Mutating a minibinder against the nucleoid-associated protein Cphy_0047

Target, from bacteria: MAKRGGFPGGNMPGNMNNLMKQAQRMQKQMEDKTKEMEEKQWEATAGGGAVTVTVSGKKEVVSVKLSKEVVDPDDIEMLEDLIVAATNEALRKMEEESASAMNSIAGGLGNFGGLGGLF

Starting binder, 92 residues: SEKEEIQKRFVGRLIEKAEKAAKEDPAVAGALEEFLAVYDIYLRNPRLKEAVRRIFKEMKRTHERNLHLFKSEKHRKLVGLLIRAAIELVGQ

Here is the predicted structure of the unmutated complex.
């Protein structure tokens, strides 16, 4: 089953043990947040709603919605550019929120540990 | 930014389509004239983008109240999309 660290007897020095527990809590929080973020979706538009793209936290495009007004057989390049713009923005929203959530977990526990997490 | 440039090009394409429709629909011509006056402010003074965005939002509300003035659904949808595209562009 799960393997313990390399210290003899399975016990760690007291201060190191507290730091290890804090790191393990942080790891658990990050794992839980990752699973939570994978279930979420983000949406972005381009062209005033002419194109709407939705992506998931699994880094997948979930849907692309087009208005009829943007579908012009004589100007397909414009449609392609709008799809790219909306898709990239949806991905940026997802990445930004995910990174912010992970940084909050890491920064909160790191700051807490540095300021007084071991009272 | 790349998205801003793409959206400026799209607004340009919609203006061209609206210019053609304006030749046959006075409601399009009137809406386009007002739109271009506001859009010119944005192009000349990007620092005024928030004020311009609010003007375009009011233009959108006015358009929604005056849909009956257009000769066709195609024309009113074209003008509606032009205004919405500008709102998104200046909100970048």
């Amino acid at each position: 089953m799960a393997k313990r660290g390399g210290f003899p007897g399975g016990n760690m020095p007291g201060n190191m043990n507290n730091l290890m527990k804090q790191a393990q809590r942080m790891q658990k929080q990050m794992e839980d947040k990752t699973k939570e973020m994978e279930e979420k979706q983000w949406e972005a538009t381009a062209g005033g709603g002419a194109v709407t793209v939705t992506v998931s936290g699994k880094k997948e495009v979930v849907s692309v919605k087009l208005s009829k007004e943007v579908v012009d057989p004589d100007d397909i390049e414009m449609l392609e550019d709008l799809i790219v713009a909306a898709t990239n923005e949806a991905l940026r929203k997802m990445e930004e929120e995910s990174a912010s959530a992970m940084n909050s977990i890491a920064g909160g526990l790191g700051n807490f540990g540095g300021l007084g997490g071991l009272f | 930014s790349e998205k801003e440039e793409i959206q400026k090009r799209f607004v340009g394409r919609l203006i061209e389509k609206a210019e053609k429709a304006a030749k046959e629909d006075p409601a399009v011509a009137g809406a386009l004239e007002e739109f271009l006056a506001v859009y010119d402010i944005y192009l000349r003074n990007p620092r005024l983008k928030e004020a311009v965005r609010r003007i375009f939002k009011e233009m959108k509300r006015t358009h929604e109240r005056n849909l009956h003035l257009f000769k066709s659904e195609k024309h009113r949808k074209l003008v509606g999309l032009l205004i919405r595209a500008a709102i998104e562009l200046v909100g970048q």

The target site includes strand residues Thr45, Ala46 and Ala50, a loop of Gly47 to Gly49, a stretch from Ser67 to Asp75, and helical residues from Met78 to Glu89.

All structures and outcomes here are computed, with nothing measured in a laboratory. Each variant is compared with the reference, the best design so far. The first reference is the starting binder, which cannot be placed reliably on the target.

Binder Arg9 (helix 1) and Ala85 (helix 4) have no established partners. Does p.Arg9Tyr/p.Ala85Glu hold the target as well as the reference?

Prediction: No, it holds less well. Its placement is also uncertain, so contacts offer no explanation.

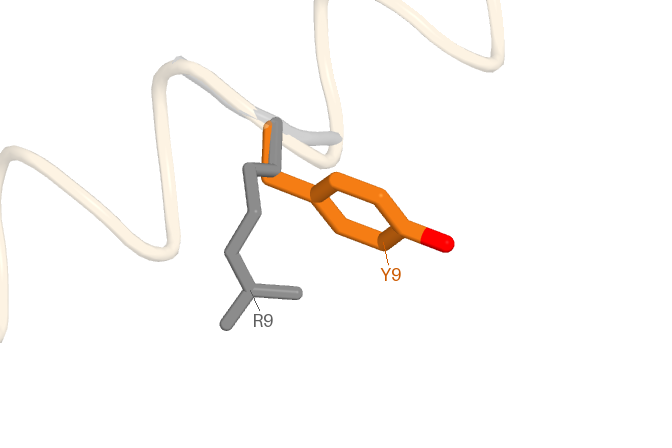
Overlay of p.Arg9Tyr, with the old side chain gray and the new orange; target residues, blue in close-ups, are too distant to appear. Throughout, dashed lines are the polar contacts of just the one model drawn; the text goes by what most predictions agree on, which may be fewer bonds.

How would you categorise p.Arg9Asn/p.Leu81Pro, at similarly unplaced positions in helices 1 and 4: affinity-enhancing, affinity-reducing or affinity-neutral?

Prediction: Affinity-reducing. Docking remains unresolved, though proline may disturb helix 4.

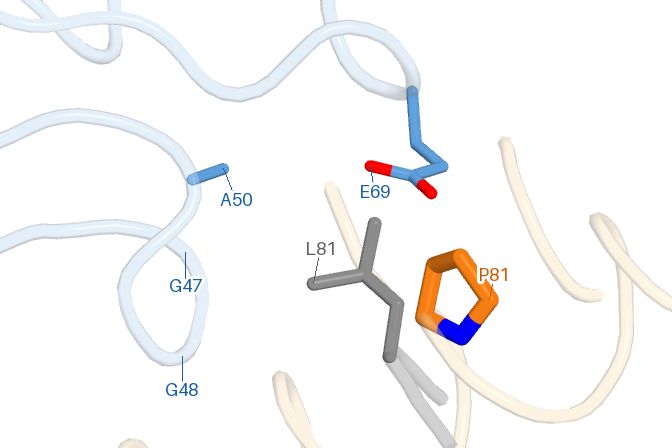
p.Leu81Pro with target Gly47, Gly48, Ala50 and Glu69.

Binder Tyr42 (helix 2) and His63 (helix 3) also lack known partners. Is my colleague right that p.Tyr42Phe/p.His63Phe binds more poorly?

Prediction: Yes. Both mutations remove polar groups, but without a dependable complex the cause is unclear.

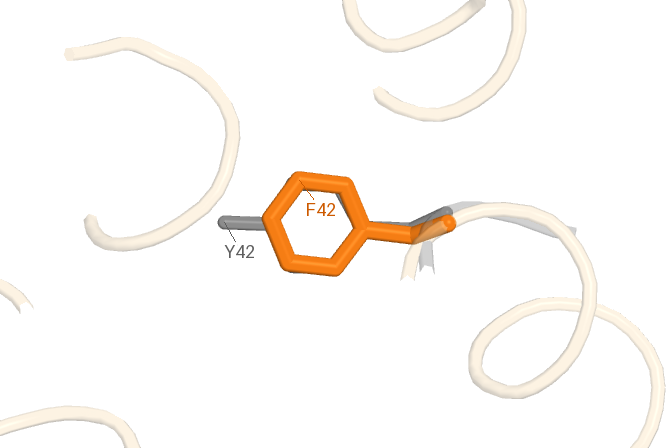
p.Tyr42Phe, with no target residue near enough to draw.

Neither binder Gln7 (helix 1) nor Ala85 has assignable contacts. Does p.Gln7Asp/p.Ala85Ser raise, lower or preserve binding?

Prediction: It raises it, and becomes the reference. Asp7 hydrogen-bonds to the backbone of target Gly47, and Ser85 rests against that glycine. Short polar side chains may suit a loop with exposed backbone, though neither mutation is tested alone.

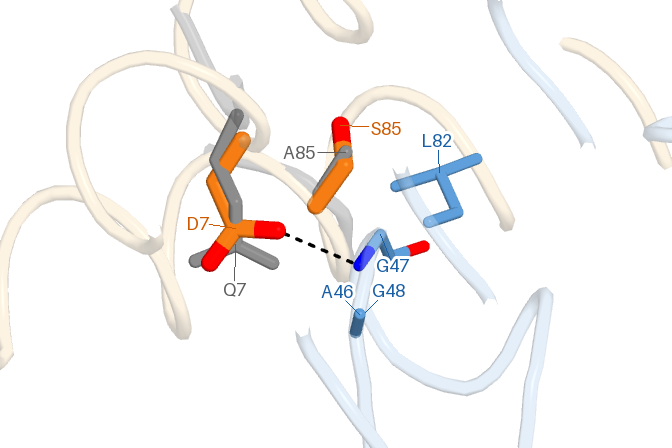
p.Gln7Asp/p.Ala85Ser with target Ala46, Gly47, Gly48 and Leu82.

Binder Leu48, in a loop, makes no lasting target contact, while Lys77 (helix 4) lies against target Glu69. Does p.Leu48Pro/p.Lys77Ala reduce binding?

Prediction: No, it increases it greatly, and both mutations are kept. Pro48 also has no lasting contact, and Ala77 only grazes target Glu69. The contacts do not explain the gain, although proline might stiffen the binder's loop.

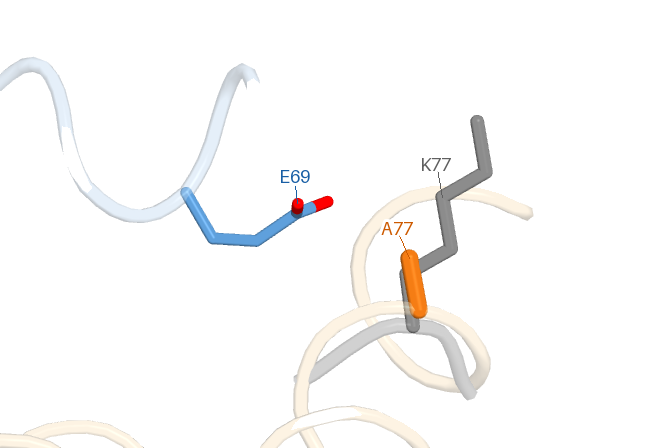
p.Lys77Ala with target Glu69.

In helix 1, binder Phe10 contacts target Gly47, Ala50, Val70, Met78 and Leu82, and Lys17 forms a salt bridge with target Asp72. Binder Ala37 (helix 2) and Glu50 (helix 3) lack steady contacts. Does p.Phe10Trp/p.Lys17Arg/p.Ala37Arg/p.Glu50Ala hold on as well as before?

Prediction: Yes, and better, making it the reference. Trp10 keeps those partners and adds a hydrogen bond to the target's Gly47 backbone. Arg17 trades the salt bridge for a bond to the target's Glu69 backbone, while Arg37 and binder Ala50 remain uninvolved. Binder Ser85 now hydrogen-bonds to the Gly47 backbone, and Leu81 leaves target Ala50. Tryptophan's greasy ring and NH donor plausibly suit this patch, but the mutations share the credit.

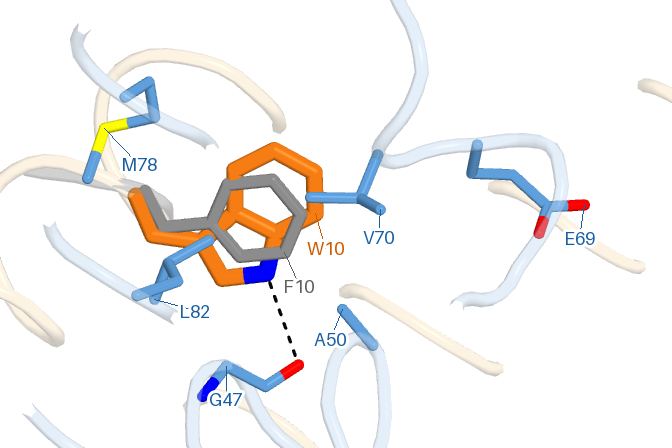
p.Phe10Trp with target Gly47, Ala50, Glu69, Val70, Met78 and Leu82.

Binder Arg9 touches target Met78 and pairs with target Asp81. In helix 4, Leu81, Arg84 and Ser85 meet target Glu69, Gly48 and Gly47 respectively. Is p.Arg9Glu/p.Leu81Ile/p.Arg84Gln/p.Ser85Ile affinity-enhancing, affinity-reducing or affinity-neutral?

Prediction: Strongly affinity-reducing, with no reliable docking. Glu9 may repel target Asp81, and Ile85 lacks serine's hydroxyl.

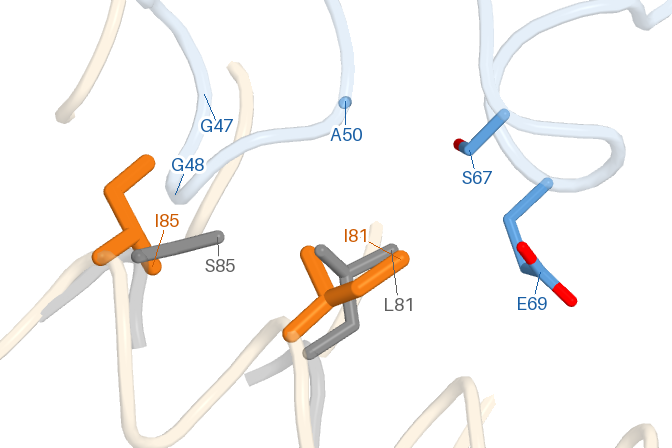
p.Leu81Ile/p.Ser85Ile with target Gly47, Gly48, Ala50, Ser67 and Glu69.

Binder Glu5 (helix 1) has no steady partner, whereas Ser85 bonds to target Gly47. Does p.Glu5Leu/p.Ser85Ala bind more poorly, as my colleague thinks?

Prediction: Yes. Leu5 gains no partner, and Ala85 merely brushes target Gly47 and Gly48. The missing hydroxyl is the likelier cause, although Leu5 could contribute.

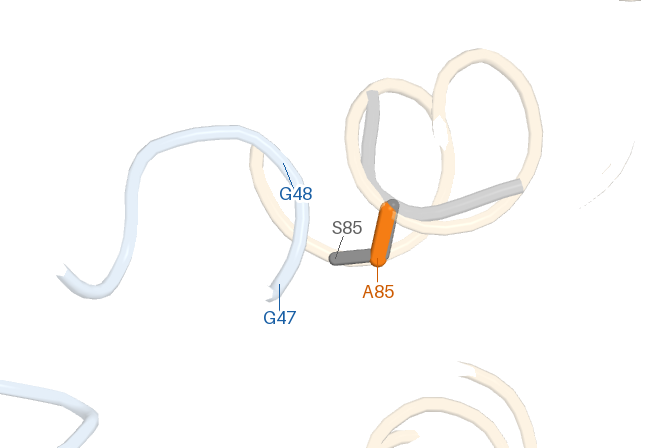
p.Ser85Ala with target Gly47 and Gly48.

In helix 1, binder Lys3 bonds to the target's Thr45 backbone and touches its Ala46, Ala85 and Glu89, while Ile6 sits on target Asp81, Leu82 and Ala85. In helix 4, Ala77 grazes target Glu69, and Glu88 contacts target Thr45, Ala46 and Gly48, hydrogen-bonding to Thr45 and the Gly48 backbone. Does p.Lys3Ala/p.Ile6Arg/p.Ala77Tyr/p.Glu88Val raise, lower or preserve binding?

Prediction: It lowers it sharply. Ala3 disengages, Arg6 loses target Ala85, Val88 scarcely reaches target Gly48, and binder Asp7 loses its bond. Tyr77 gains contact with target Ser67 and Glu69, but extra packing apparently cannot replace the hydrogen bonds.

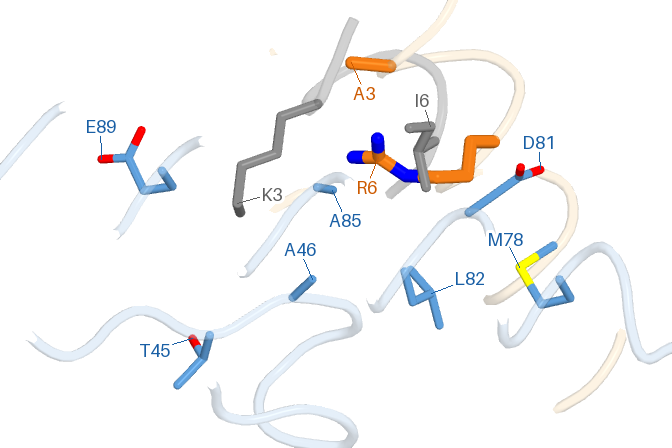
p.Ile6Arg/p.Lys3Ala with target Thr45, Ala46, Met78, Asp81, Leu82, Ala85 and Glu89.

Binder Arg17 and Ser85 bond to the target backbone at Glu69 and Gly47 respectively. Does p.Arg17Pro/p.Ser85Asn reduce binding?

Prediction: Yes, greatly. Pro17 loses contact and may distort helix 1. Asn85 bonds to target Gly48 instead, and binder Glu88 leaves target Ala46, suggesting an altered fit at the loop.

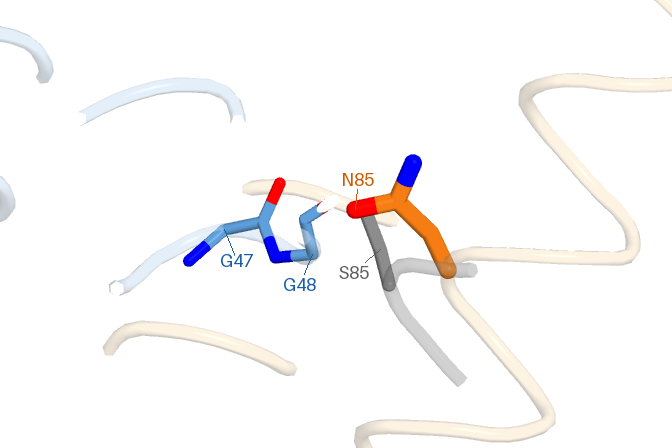
p.Ser85Asn with target Gly47 and Gly48.

Binder Ile6 lies on the target helix, and Arg13 (helix 1) touches target Met78 and forms a salt bridge with target Asp75. Does p.Ile6Met/p.Arg13Ile hold on as well as the reference?

Prediction: No, far less well. Met6 keeps isoleucine's partners, while Ile13 retains only target Met78. Binder Leu81 gains packing, but Lys3 loses its hydrogen bond and some contacts. The lost salt bridge is a plausible cause.

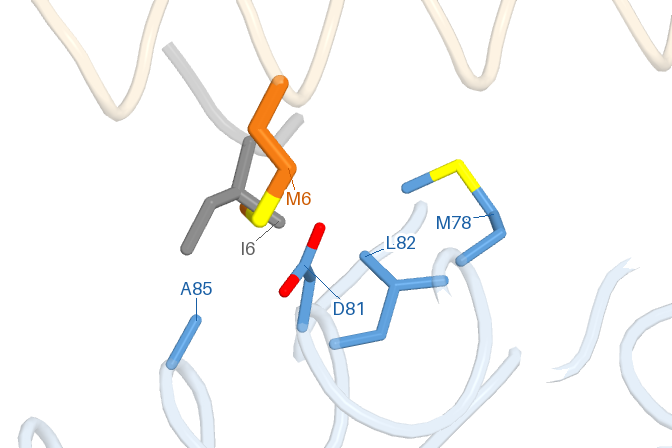
p.Ile6Met with target Met78, Asp81, Leu82 and Ala85.

Binder Lys3 and Glu88 bond to target Thr45, Ile6 covers target Leu82, and Arg84 touches target Gly48. Which affinity category fits p.Lys3Ile/p.Ile6Gly/p.Arg84Asn/p.Glu88Ile: enhancing, reducing or neutral?

Prediction: Strongly reducing, and the placement becomes uncertain. Isoleucine side chains cannot hydrogen-bond, and glycine probably sacrifices both packing and helix stability.

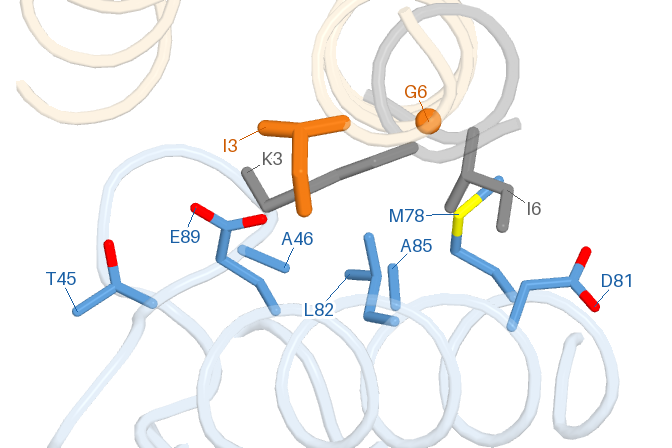
p.Lys3Ile/p.Ile6Gly with target Thr45, Ala46, Met78, Asp81, Leu82, Ala85 and Glu89.

Binder Ile6 and Arg13 engage target Leu82 and Asp75, while Ala77 and Leu81 border target Glu69. My colleague expects p.Ile6Gly/p.Arg13Leu/p.Ala77Gln/p.Leu81Ile to bind more poorly; do you agree?

Prediction: Yes, much more poorly, and no trustworthy complex emerges. Stripping helix 1 of a hydrophobic contact and a positive charge could account for this.

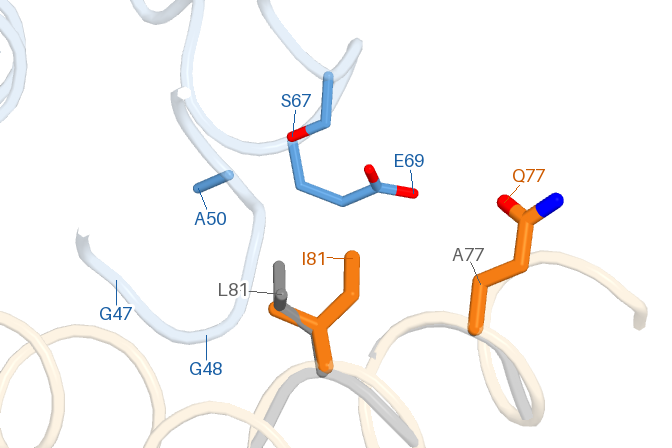
p.Leu81Ile/p.Ala77Gln on the reference pose, with target Gly47, Gly48, Ala50, Ser67 and Glu69.

Binder Arg9 pairs with target Asp81, Trp10 covers the hydrophobic patch, and Arg84 and Ser85 meet the glycine loop. Does p.Arg9Asn/p.Trp10Ile/p.Arg84Leu/p.Ser85Gln raise, lower or preserve binding?

Prediction: It lowers it greatly, leaving the docking unresolved. Ile10 lacks tryptophan's breadth and donor, and Asn9 is uncharged, though no single cause can be isolated.

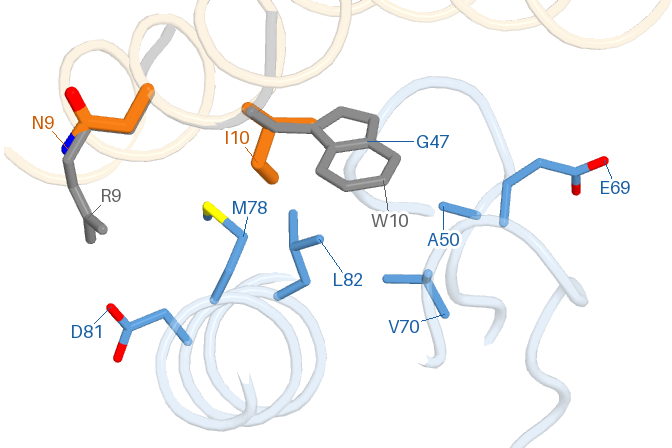
p.Trp10Ile/p.Arg9Asn on the reference pose, with target Gly47, Ala50, Glu69, Val70, Met78, Asp81 and Leu82.

Binder Lys3 and Ser85 bond to the target backbone at Thr45 and Gly47 respectively. Does p.Lys3Leu/p.Ser85Asn reduce binding?

Prediction: Yes, sharply. Leu3 keeps only target Ala46, and Asn85 just skims the loop. Binder Glu88 lets go of target Thr45, and Arg84 of target Gly48, suggesting that these neighboring contacts depend on one another.

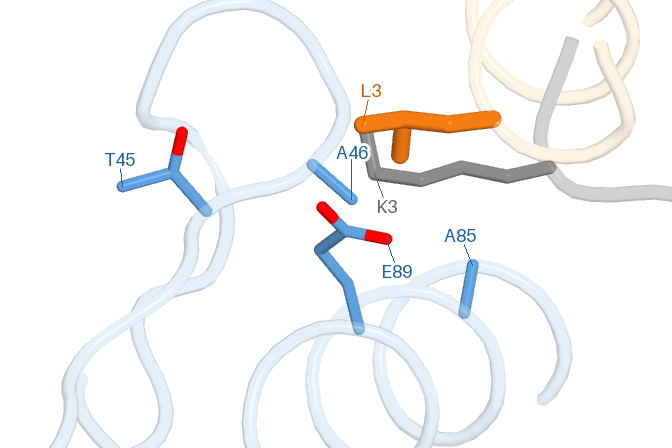
p.Lys3Leu with target Thr45, Ala46, Ala85 and Glu89.

Binder Asp7, Arg84 and Glu88 surround the glycine loop, and Arg13 pairs with target Asp75. Does p.Asp7Val/p.Arg13Ser/p.Arg84Thr/p.Glu88Arg hold on as well as before?

Prediction: No, far less well, and its position is unreliable. Removing two hydrogen-bond acceptors and a salt bridge probably costs too much.

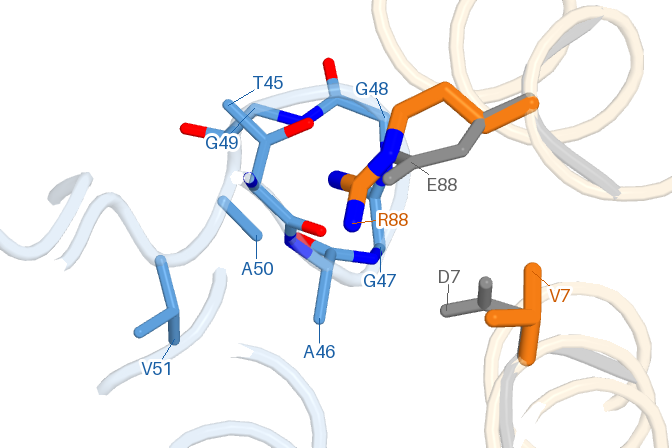
p.Glu88Arg/p.Asp7Val on the reference pose, with target residues Thr45 through Val51.

The best design combines p.Gln7Asp/p.Ala85Ser, p.Leu48Pro/p.Lys77Ala and p.Phe10Trp/p.Lys17Arg/p.Ala37Arg/p.Glu50Ala. It has a confidently modelled interface and is predicted to bind far better than the start.

Final binder: SEKEEIDKRWVGRLIERAEKAAKEDPAVAGALEEFLRVYDIYLRNPRPKAAVRRIFKEMKRTHERNLHLFKSEKHRALVGLLIRSAIELVGQ

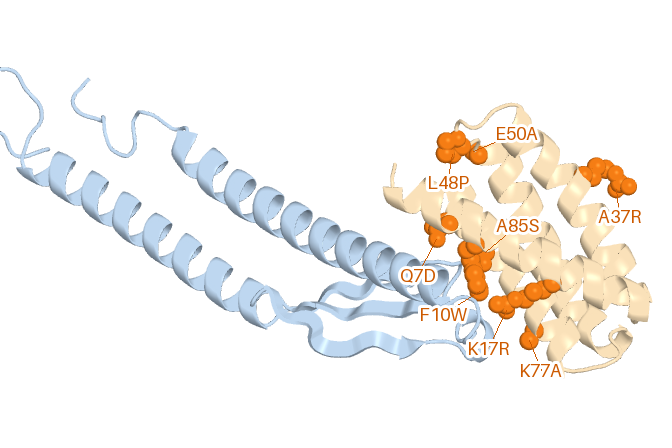
The final complex, with the target pale blue, the binder pale orange and changed side chains as orange spheres.

What does this target want? The predictions favor binder helices 1 and 4 at the interface, with Trp10 and Ile6 covering the hydrophobic surface around target Leu82. They favor positive Arg9 and Arg13 opposite target Asp81 and Asp75, and Arg17 reaching its Glu69 backbone. Along the target's Thr45 to Gly48, they favor hydrogen-bonding side chains: binder Lys3, Asp7, Ser85 and Glu88, with Leu81 and Arg84 supplying nearby packing.

Because mutations came in groups, individual preferences remain inferences. The predictions disfavor replacing those polar contacts with hydrophobic ones, enlarging Ser85, shrinking the side chains at binder positions 6 and 10, and putting proline or glycine into the contacting helices.